The target was a DUF4351 domain-containing protein from Nocardia.

Target sequence: MTTADRLLAKGEAKGRADTLRRQLALKFKSVPDQFTRLIDTATPEQMRTWTDRIIDAASPEEVFAP

Starting nanobody: EVQLVESGGGLVQAGGSLRLSCAASGFTFSSSYMGWYRQAPGKQRVVVASITSDGVTHYSNSVKGRFTISRDNAKNTVYLQMNSLKPEDTAVYYCAKVGLSEGGGYLKLSYYWGQGTQVTVSS

In silico complex, binder last:
Amino acid sequence: MTTADRLLAKGEAKGRADTLRRQLALKFKSVPDQFTRLIDTATPEQMRTWTDRIIDAASPEEVFAP
Amino acid sequence: EVQLVESGGGLVQAGGSLRLSCAASGFTFSSSYMGWYRQAPGKQRVVVASITSDGVTHYSNSVKGRFTISRDNAKNTVYLQMNSLKPEDTAVYYCAKVGLSEGGGYLKLSYYWGQGTQVTVSS
Repeated sequence: MTTADRLLAKGEAKGRADTLRRQLALKFKSVPDQFTRLIDTATPEQMRTWTDRIIDAASPEEVFAP
Repeated sequence: EVQLVESGGGLVQAGGSLRLSCAASGFTFSSSYMGWYRQAPGKQRVVVASITSDGVTHYSNSVKGRFTISRDNAKNTVYLQMNSLKPEDTAVYYCAKVGLSEGGGYLKLSYYWGQGTQVTVSS
């Protein structure tokens, strides 16, 4: 894996995380930090799950439920 | 130790009202994120309503407009006012403190549950 490959992968992960944070803020207005901090250590699987759920979720809790 | 004690459940006819209470101790209640959850027989426990430390509320679609969550920080108590009750609202209702914990380098939600209070809505 090259340095360029690592930077691209990091940029893509950051882009997904930033997008989810923006979607949460737009949809729910006020989201407690314990939910948004989960994104700091999210796996690709978690990001996929949460991004899918936010479409129909009525609350931040429904997005991040185990 | 965190303790949460629910009360106010019971049997009520459809269209009726109940008010649930949750007495909290063992943590700084005024800074906590609290929620009401419910579990019907054979179903998963799901969020009904939640409230931030500064009073921002969210509701599941099934209860929006009928239920109201509130908190009284002076009494360390969170409430759920349930109006226009339907048989579908029949469940054990749980109060929860929702926090954040770290394990293995990852953050995850942590839940402290009360014992639950039964709500039964007859037709």

All structures and binding outcomes here were predicted by computation, and none was measured in an experiment.

## Round 1: Positions 33 and 107

Tyr33→Asn/Leu107→Asp sharply reduced predicted binding relative to the starting design, the first baseline. The binder's Tyr33, in CDR1, had packed against target Pro32, Phe35 and Glu61, hydrogen-bonding to the last. Leu107, in CDR3, had rested on target Arg37, Leu38 and Thr41. The variant could not be placed reliably, and neither swap could be blamed alone.

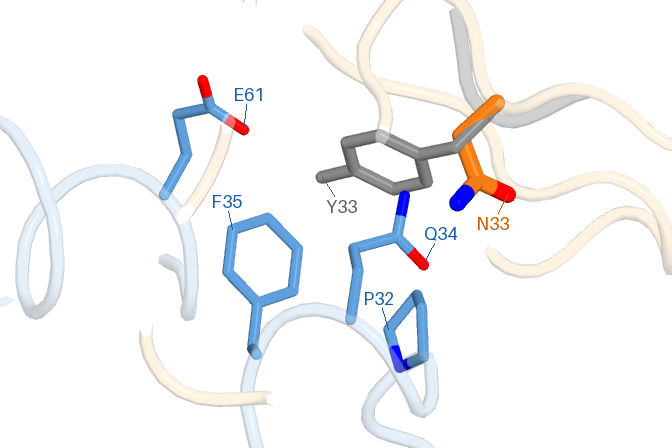
Tyr33→Asn overlaid on the earlier pose, with the old side chain gray, the new one orange, and target Pro32, Gln34, Phe35 and Glu61 blue. The close-ups each come from a single predicted structure, whose polar contacts are dashed; only those that persist from model to model count as bonds in the text.

## Round 2: Positions 33 and 100

Tyr33→Ile/Leu100→Asp was predicted to destabilize the complex severely, leaving no dependable pose. Isoleucine could not supply Tyr33's hydrogen bond, while aspartate put a charge where CDR3's Leu100 had lain against target Gln34, Arg37 and Leu38. Either change might have been responsible.

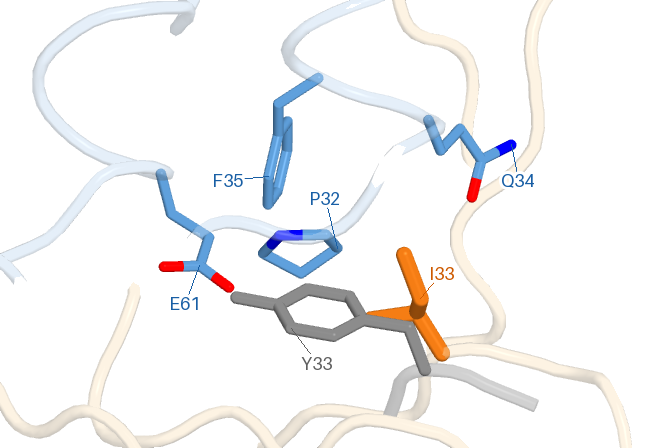
Tyr33→Ile beside target Pro32, Gln34, Phe35 and Glu61.

## Round 3: Positions 58 and 105

His58→Lys/Gly105→Pro left predicted binding essentially unchanged and was not kept. In CDR2, lysine preserved histidine's hydrogen bond to the backbone of target Phe28 and its packing with Phe28 and Ser59, but lost Pro60. Proline in CDR3 only grazed target Thr41, as glycine had. A hydrogen bond from the binder's framework Tyr37 to target Glu61 also disappeared.

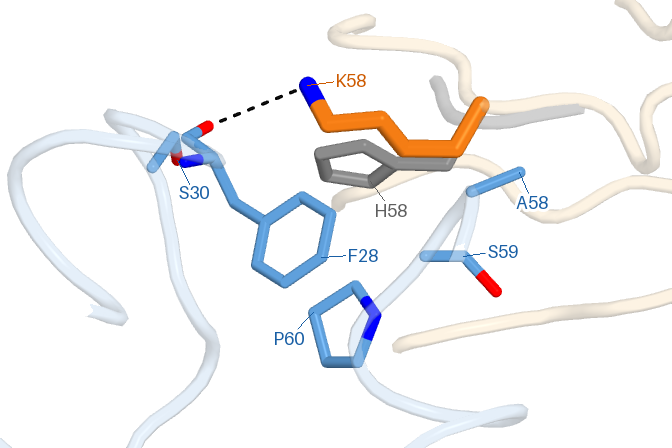
His58→Lys with target Phe28, Ser30, Ala58, Ser59 and Pro60.

## Round 4: Positions 106 and 111

With Tyr106→Asp/Tyr111→Met, the nanobody was expected to be a weaker binder. In CDR3, Tyr106 had leaned on target Thr41 and Tyr111 had brushed target Pro66. Neither replacement held a steady contact, which may explain the decline. Elsewhere, binder Val98 gained packing with target Phe35, and binder Tyr37 lost its hydrogen bond.

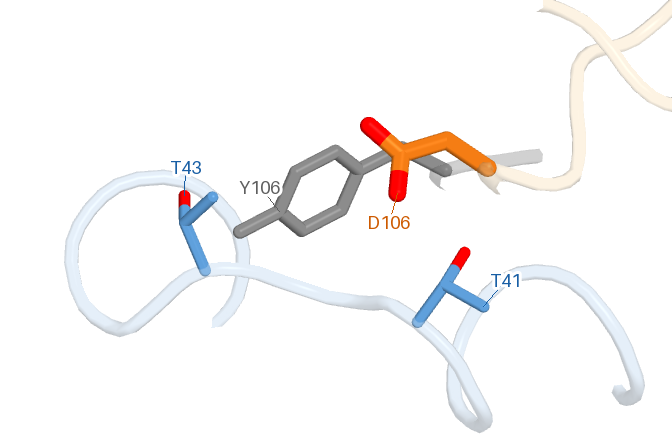
Tyr106→Asp near target Thr41 and Thr43.

## Round 5: Aspartate at 109

The predicted effect of Leu109→Asp was strongly negative. This CDR3 leucine had nestled among target Gln34, Phe35, Leu38 and Phe64, a mostly hydrophobic patch. No convincing complex emerged with aspartate, probably because burying a short, charged side chain strips away its water and offers little in return.

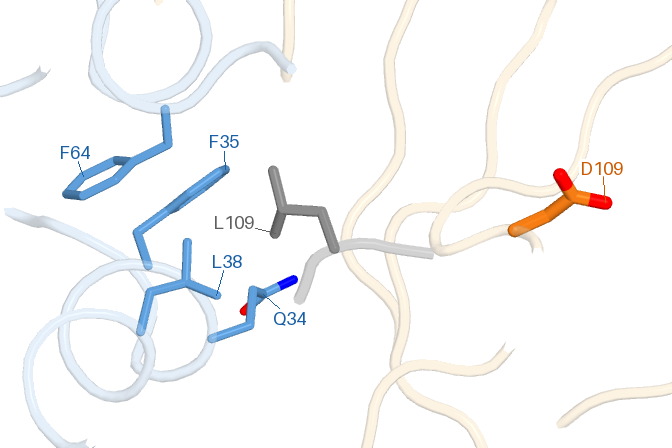
Leu109→Asp overlaid on the earlier pose, with target Gln34, Phe35, Leu38 and Phe64.

## Round 6: Tryptophan at 111

Tyr111→Trp made no appreciable difference to predicted binding. The larger ring packed against target Pro66, which tyrosine had only skimmed, while binder Tyr37 lost its bond to target Glu61. The added contact brought no net benefit, and the baseline stood.

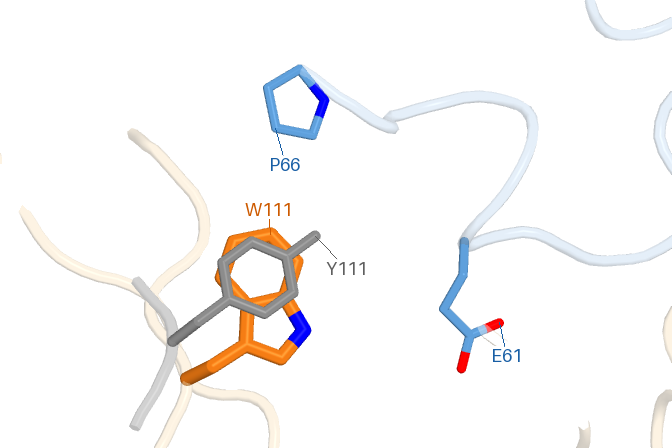
Tyr111→Trp with target Glu61 and Pro66.

## Round 7: Glutamate at 109

Leu109→Glu greatly reduced predicted binding. Glutamate reaches one carbon farther than aspartate, but it too gave no trustworthy pose. The likely problem was again a negative charge where leucine had met target Phe35, Leu38 and Phe64.

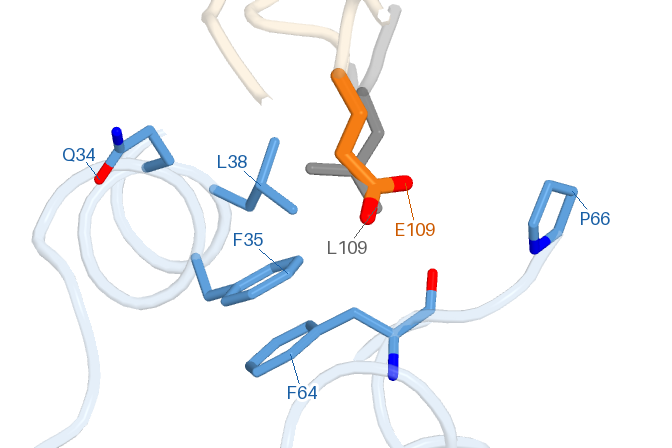
Leu109→Glu among target Gln34, Phe35, Leu38, Phe64 and Pro66.

## Round 8: Arginine at 109

Leu109→Arg was predicted to destabilize the complex, though less than the acidic swaps. Arginine still packed against target Phe35 and Leu38, and added a hydrogen bond to Gln34 and a salt bridge to Glu61. However, contact with target Phe64 vanished, as did binder Tyr33's hydrogen bond. Arginine's long hydrocarbon stem and paired charge plausibly made it a partial substitute for leucine.

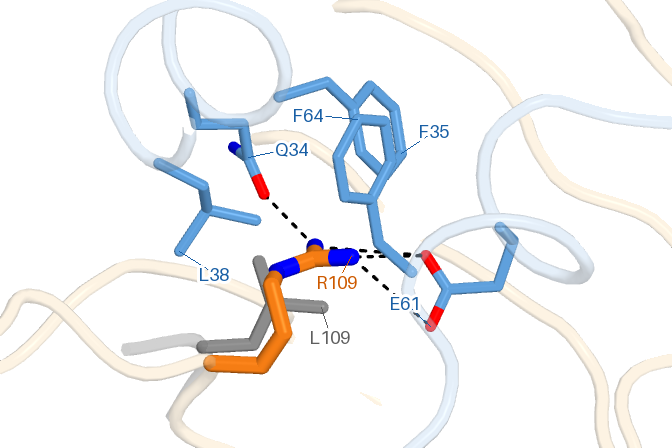
Leu109→Arg with target Gln34, Phe35, Leu38, Glu61 and Phe64.

## Round 9: Positions 33 and 109

Tyr33→Ile/Leu109→Phe was expected to give a much weaker binder. Both original residues had touched target Phe35, and the variant had no reliable placement. Phenylalanine may have been too bulky for leucine's site, but isoleucine had also featured in round 2's decline, so the cause remained open.

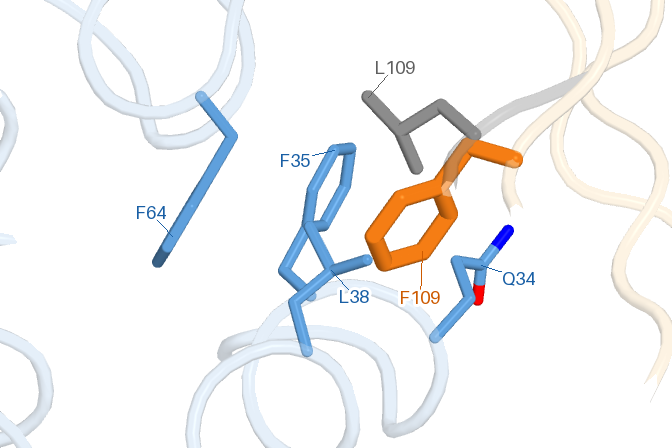
Leu109→Phe overlaid on the earlier pose, with target Gln34, Phe35, Leu38 and Phe64.

## Round 10: Tyrosine at 52

Thr52→Tyr improved predicted binding and became the new baseline. Threonine, in CDR2, had packed only against target Pro32. Tyrosine also reached Ser30 and Glu61, hydrogen-bonding to the latter. Binder Asp54 gained a hydrogen bond to target Ser30, while binder Tyr37 lost its own to Glu61. The larger side chain seemed to cover surface that threonine could not.

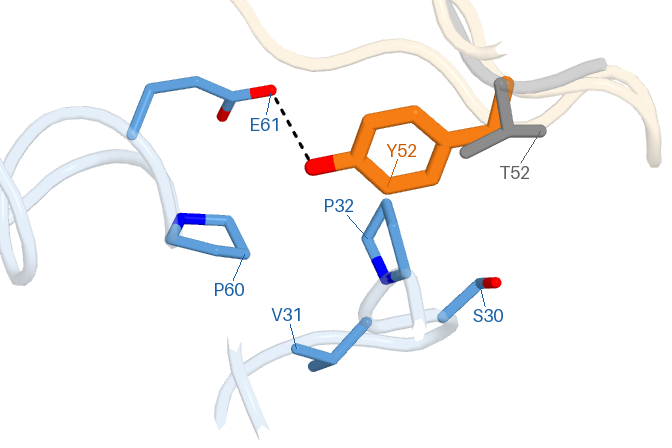
Thr52→Tyr against target Ser30, Val31, Pro32, Pro60 and Glu61.

## Round 11: Leucine at 52

After Tyr52→Leu, predicted binding was about the same. Leucine gave up target Glu61 but lay against Ser30, Val31 and Pro32. This suggested that broader packing mattered more here than tyrosine's hydrogen bond. Tyrosine stayed in the baseline.

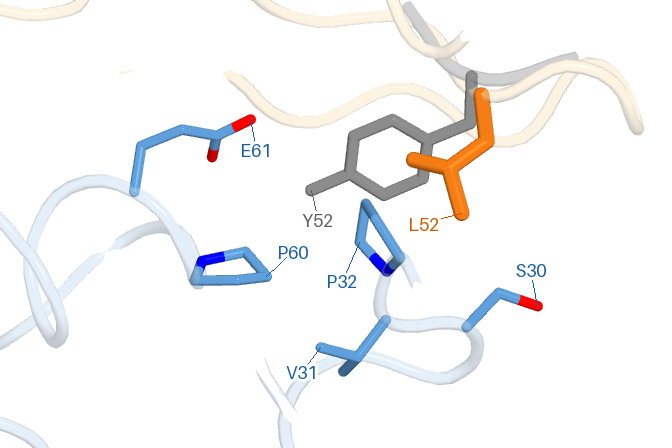
Tyr52→Leu against target Ser30, Val31, Pro32, Pro60 and Glu61.

## Round 12: Positions 58 and 103

His58→Tyr/Gly103→Leu was predicted to stabilize the complex, and both swaps were carried forward. Tyrosine retained histidine's packing with target Phe28, Ser59 and Pro60 and added hydrogen bonds to the backbone of Lys29 and Ser30. Loops often leave backbone groups free for such partners. Position 103, in CDR3, made no lasting contact before or after, so tyrosine was the likelier contributor, although it was never tested alone.

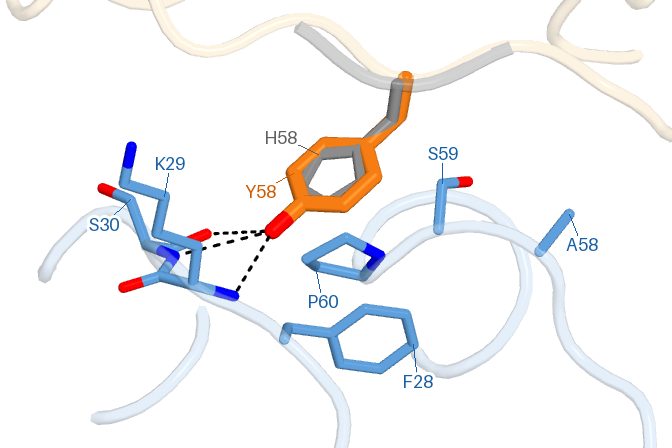
His58→Tyr with target Phe28, Lys29, Ser30, Ala58, Ser59 and Pro60.

## Round 13: Glutamine at 108

The predicted effect of Lys108→Gln was neutral, and lysine was retained. Both side chains made only glancing contact with target Leu38, so the charge at this CDR3 position appeared to matter little.

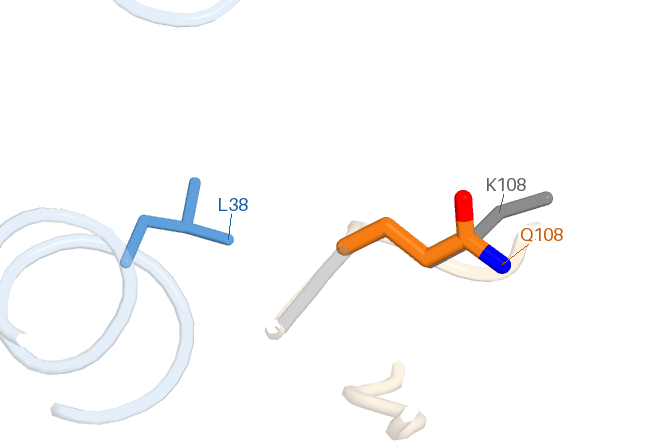
Lys108→Gln near target Leu38.

## Round 14: Serine at 33

Tyr33→Ser was expected to make a stronger binder and joined the baseline. By this stage, Tyr33 still packed against target Pro32, Phe35 and Glu61 but no longer hydrogen-bonded to Glu61. Serine merely brushed target Pro32 and Gln34, while binder Ser50 gained packing with Glu61.

A smaller residue may have let CDR2 settle against the target, though the contacts did not fully explain the gain. The earlier asparagine and isoleucine variants were no fair comparison, since each carried a second swap and lacked the new CDR2 tyrosines.

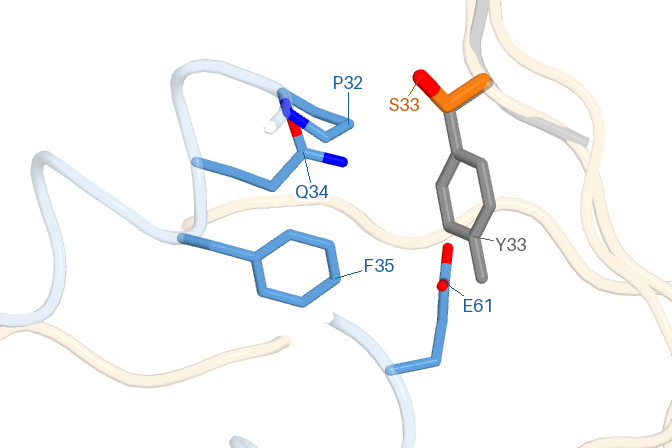
Tyr33→Ser beside target Pro32, Gln34, Phe35 and Glu61.

## Round 15: Phenylalanine at 100

Leu100→Phe reduced predicted binding by a wide margin. The ring kept leucine's contacts with target Gln34 and Arg37 but lost Leu38. Hydrophobicity alone was apparently not enough, and a branched side chain may have fitted this helix better than a flat ring.

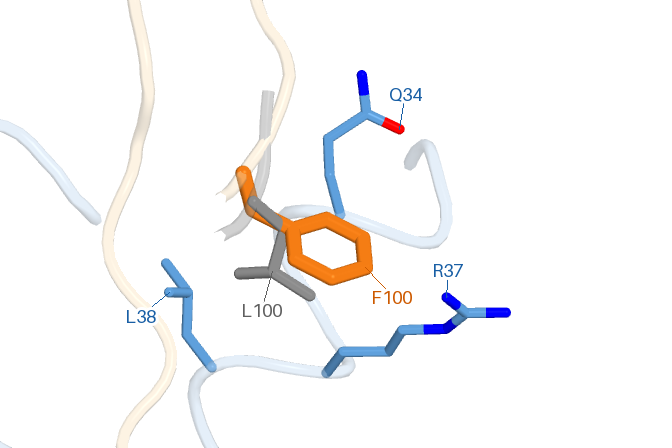
Leu100→Phe against target Gln34, Arg37 and Leu38.

## Round 16: Phenylalanine at 106

Tyr106→Phe left predicted binding roughly level and was not adopted. Packing with target Thr41 faded to light contact with Thr41 and Thr43, and binder Ser50 stopped packing against target Glu61. The tyrosine hydroxyl therefore seemed dispensable.

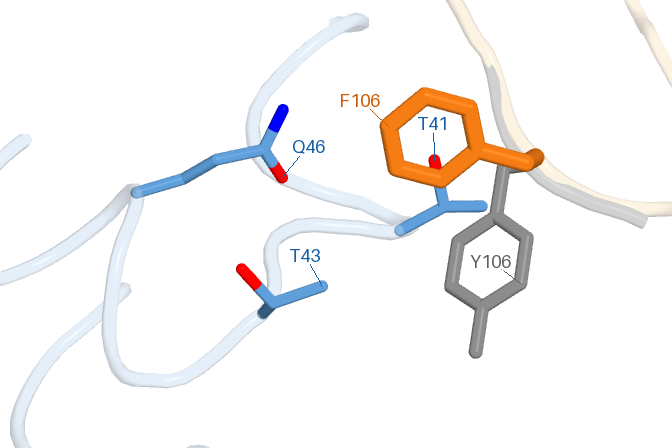
Tyr106→Phe near target Thr41, Thr43 and Gln46.

## The resulting design

The best design came from round 14 and carried Tyr33→Ser/Thr52→Tyr/His58→Tyr/Gly103→Leu. Its interface was modelled with confidence, and its predicted binding was greatly improved over the start.

Final sequence: EVQLVESGGGLVQAGGSLRLSCAASGFTFSSSSMGWYRQAPGKQRVVVASIYSDGVTYYSNSVKGRFTISRDNAKNTVYLQMNSLKPEDTAVYYCAKVGLSELGGYLKLSYYWGQGTQVTVSS

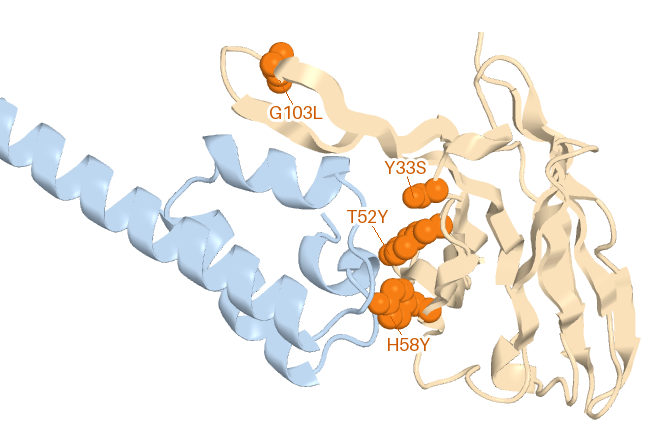
The whole final complex, with the target pale blue, the binder pale orange and the side chains that differ from the start as orange spheres.

## What the target wanted

The predictions favored leucines at binder positions 100, 107 and 109, together covering target Leu38 and its neighbors, including Phe35, Arg37, Thr41 and Phe64. Every variant with a charge or a phenylalanine in place of one of these leucines fared worse, although only the charges at 109 and the ring at 100 were tested alone.

In CDR2, they favored a large packing residue at 52, either tyrosine or leucine, over target Ser30 and Pro32. Tyrosine at 58, introduced alongside Leu103, bonded to the target's loop backbone. The binder's small polar Ser50 and Asp54 supplied hydrogen bonds to target Glu61 and Ser30, respectively. With that arrangement in place, serine was preferred to tyrosine at 33.

The edges of the interface were more tolerant, accepting glutamine at binder position 108 and alternative aromatics at 106 or 111. The predictions argued against replacing both of those rings with aspartate and methionine, and more strongly against putting an acid on the target's hydrophobic patch.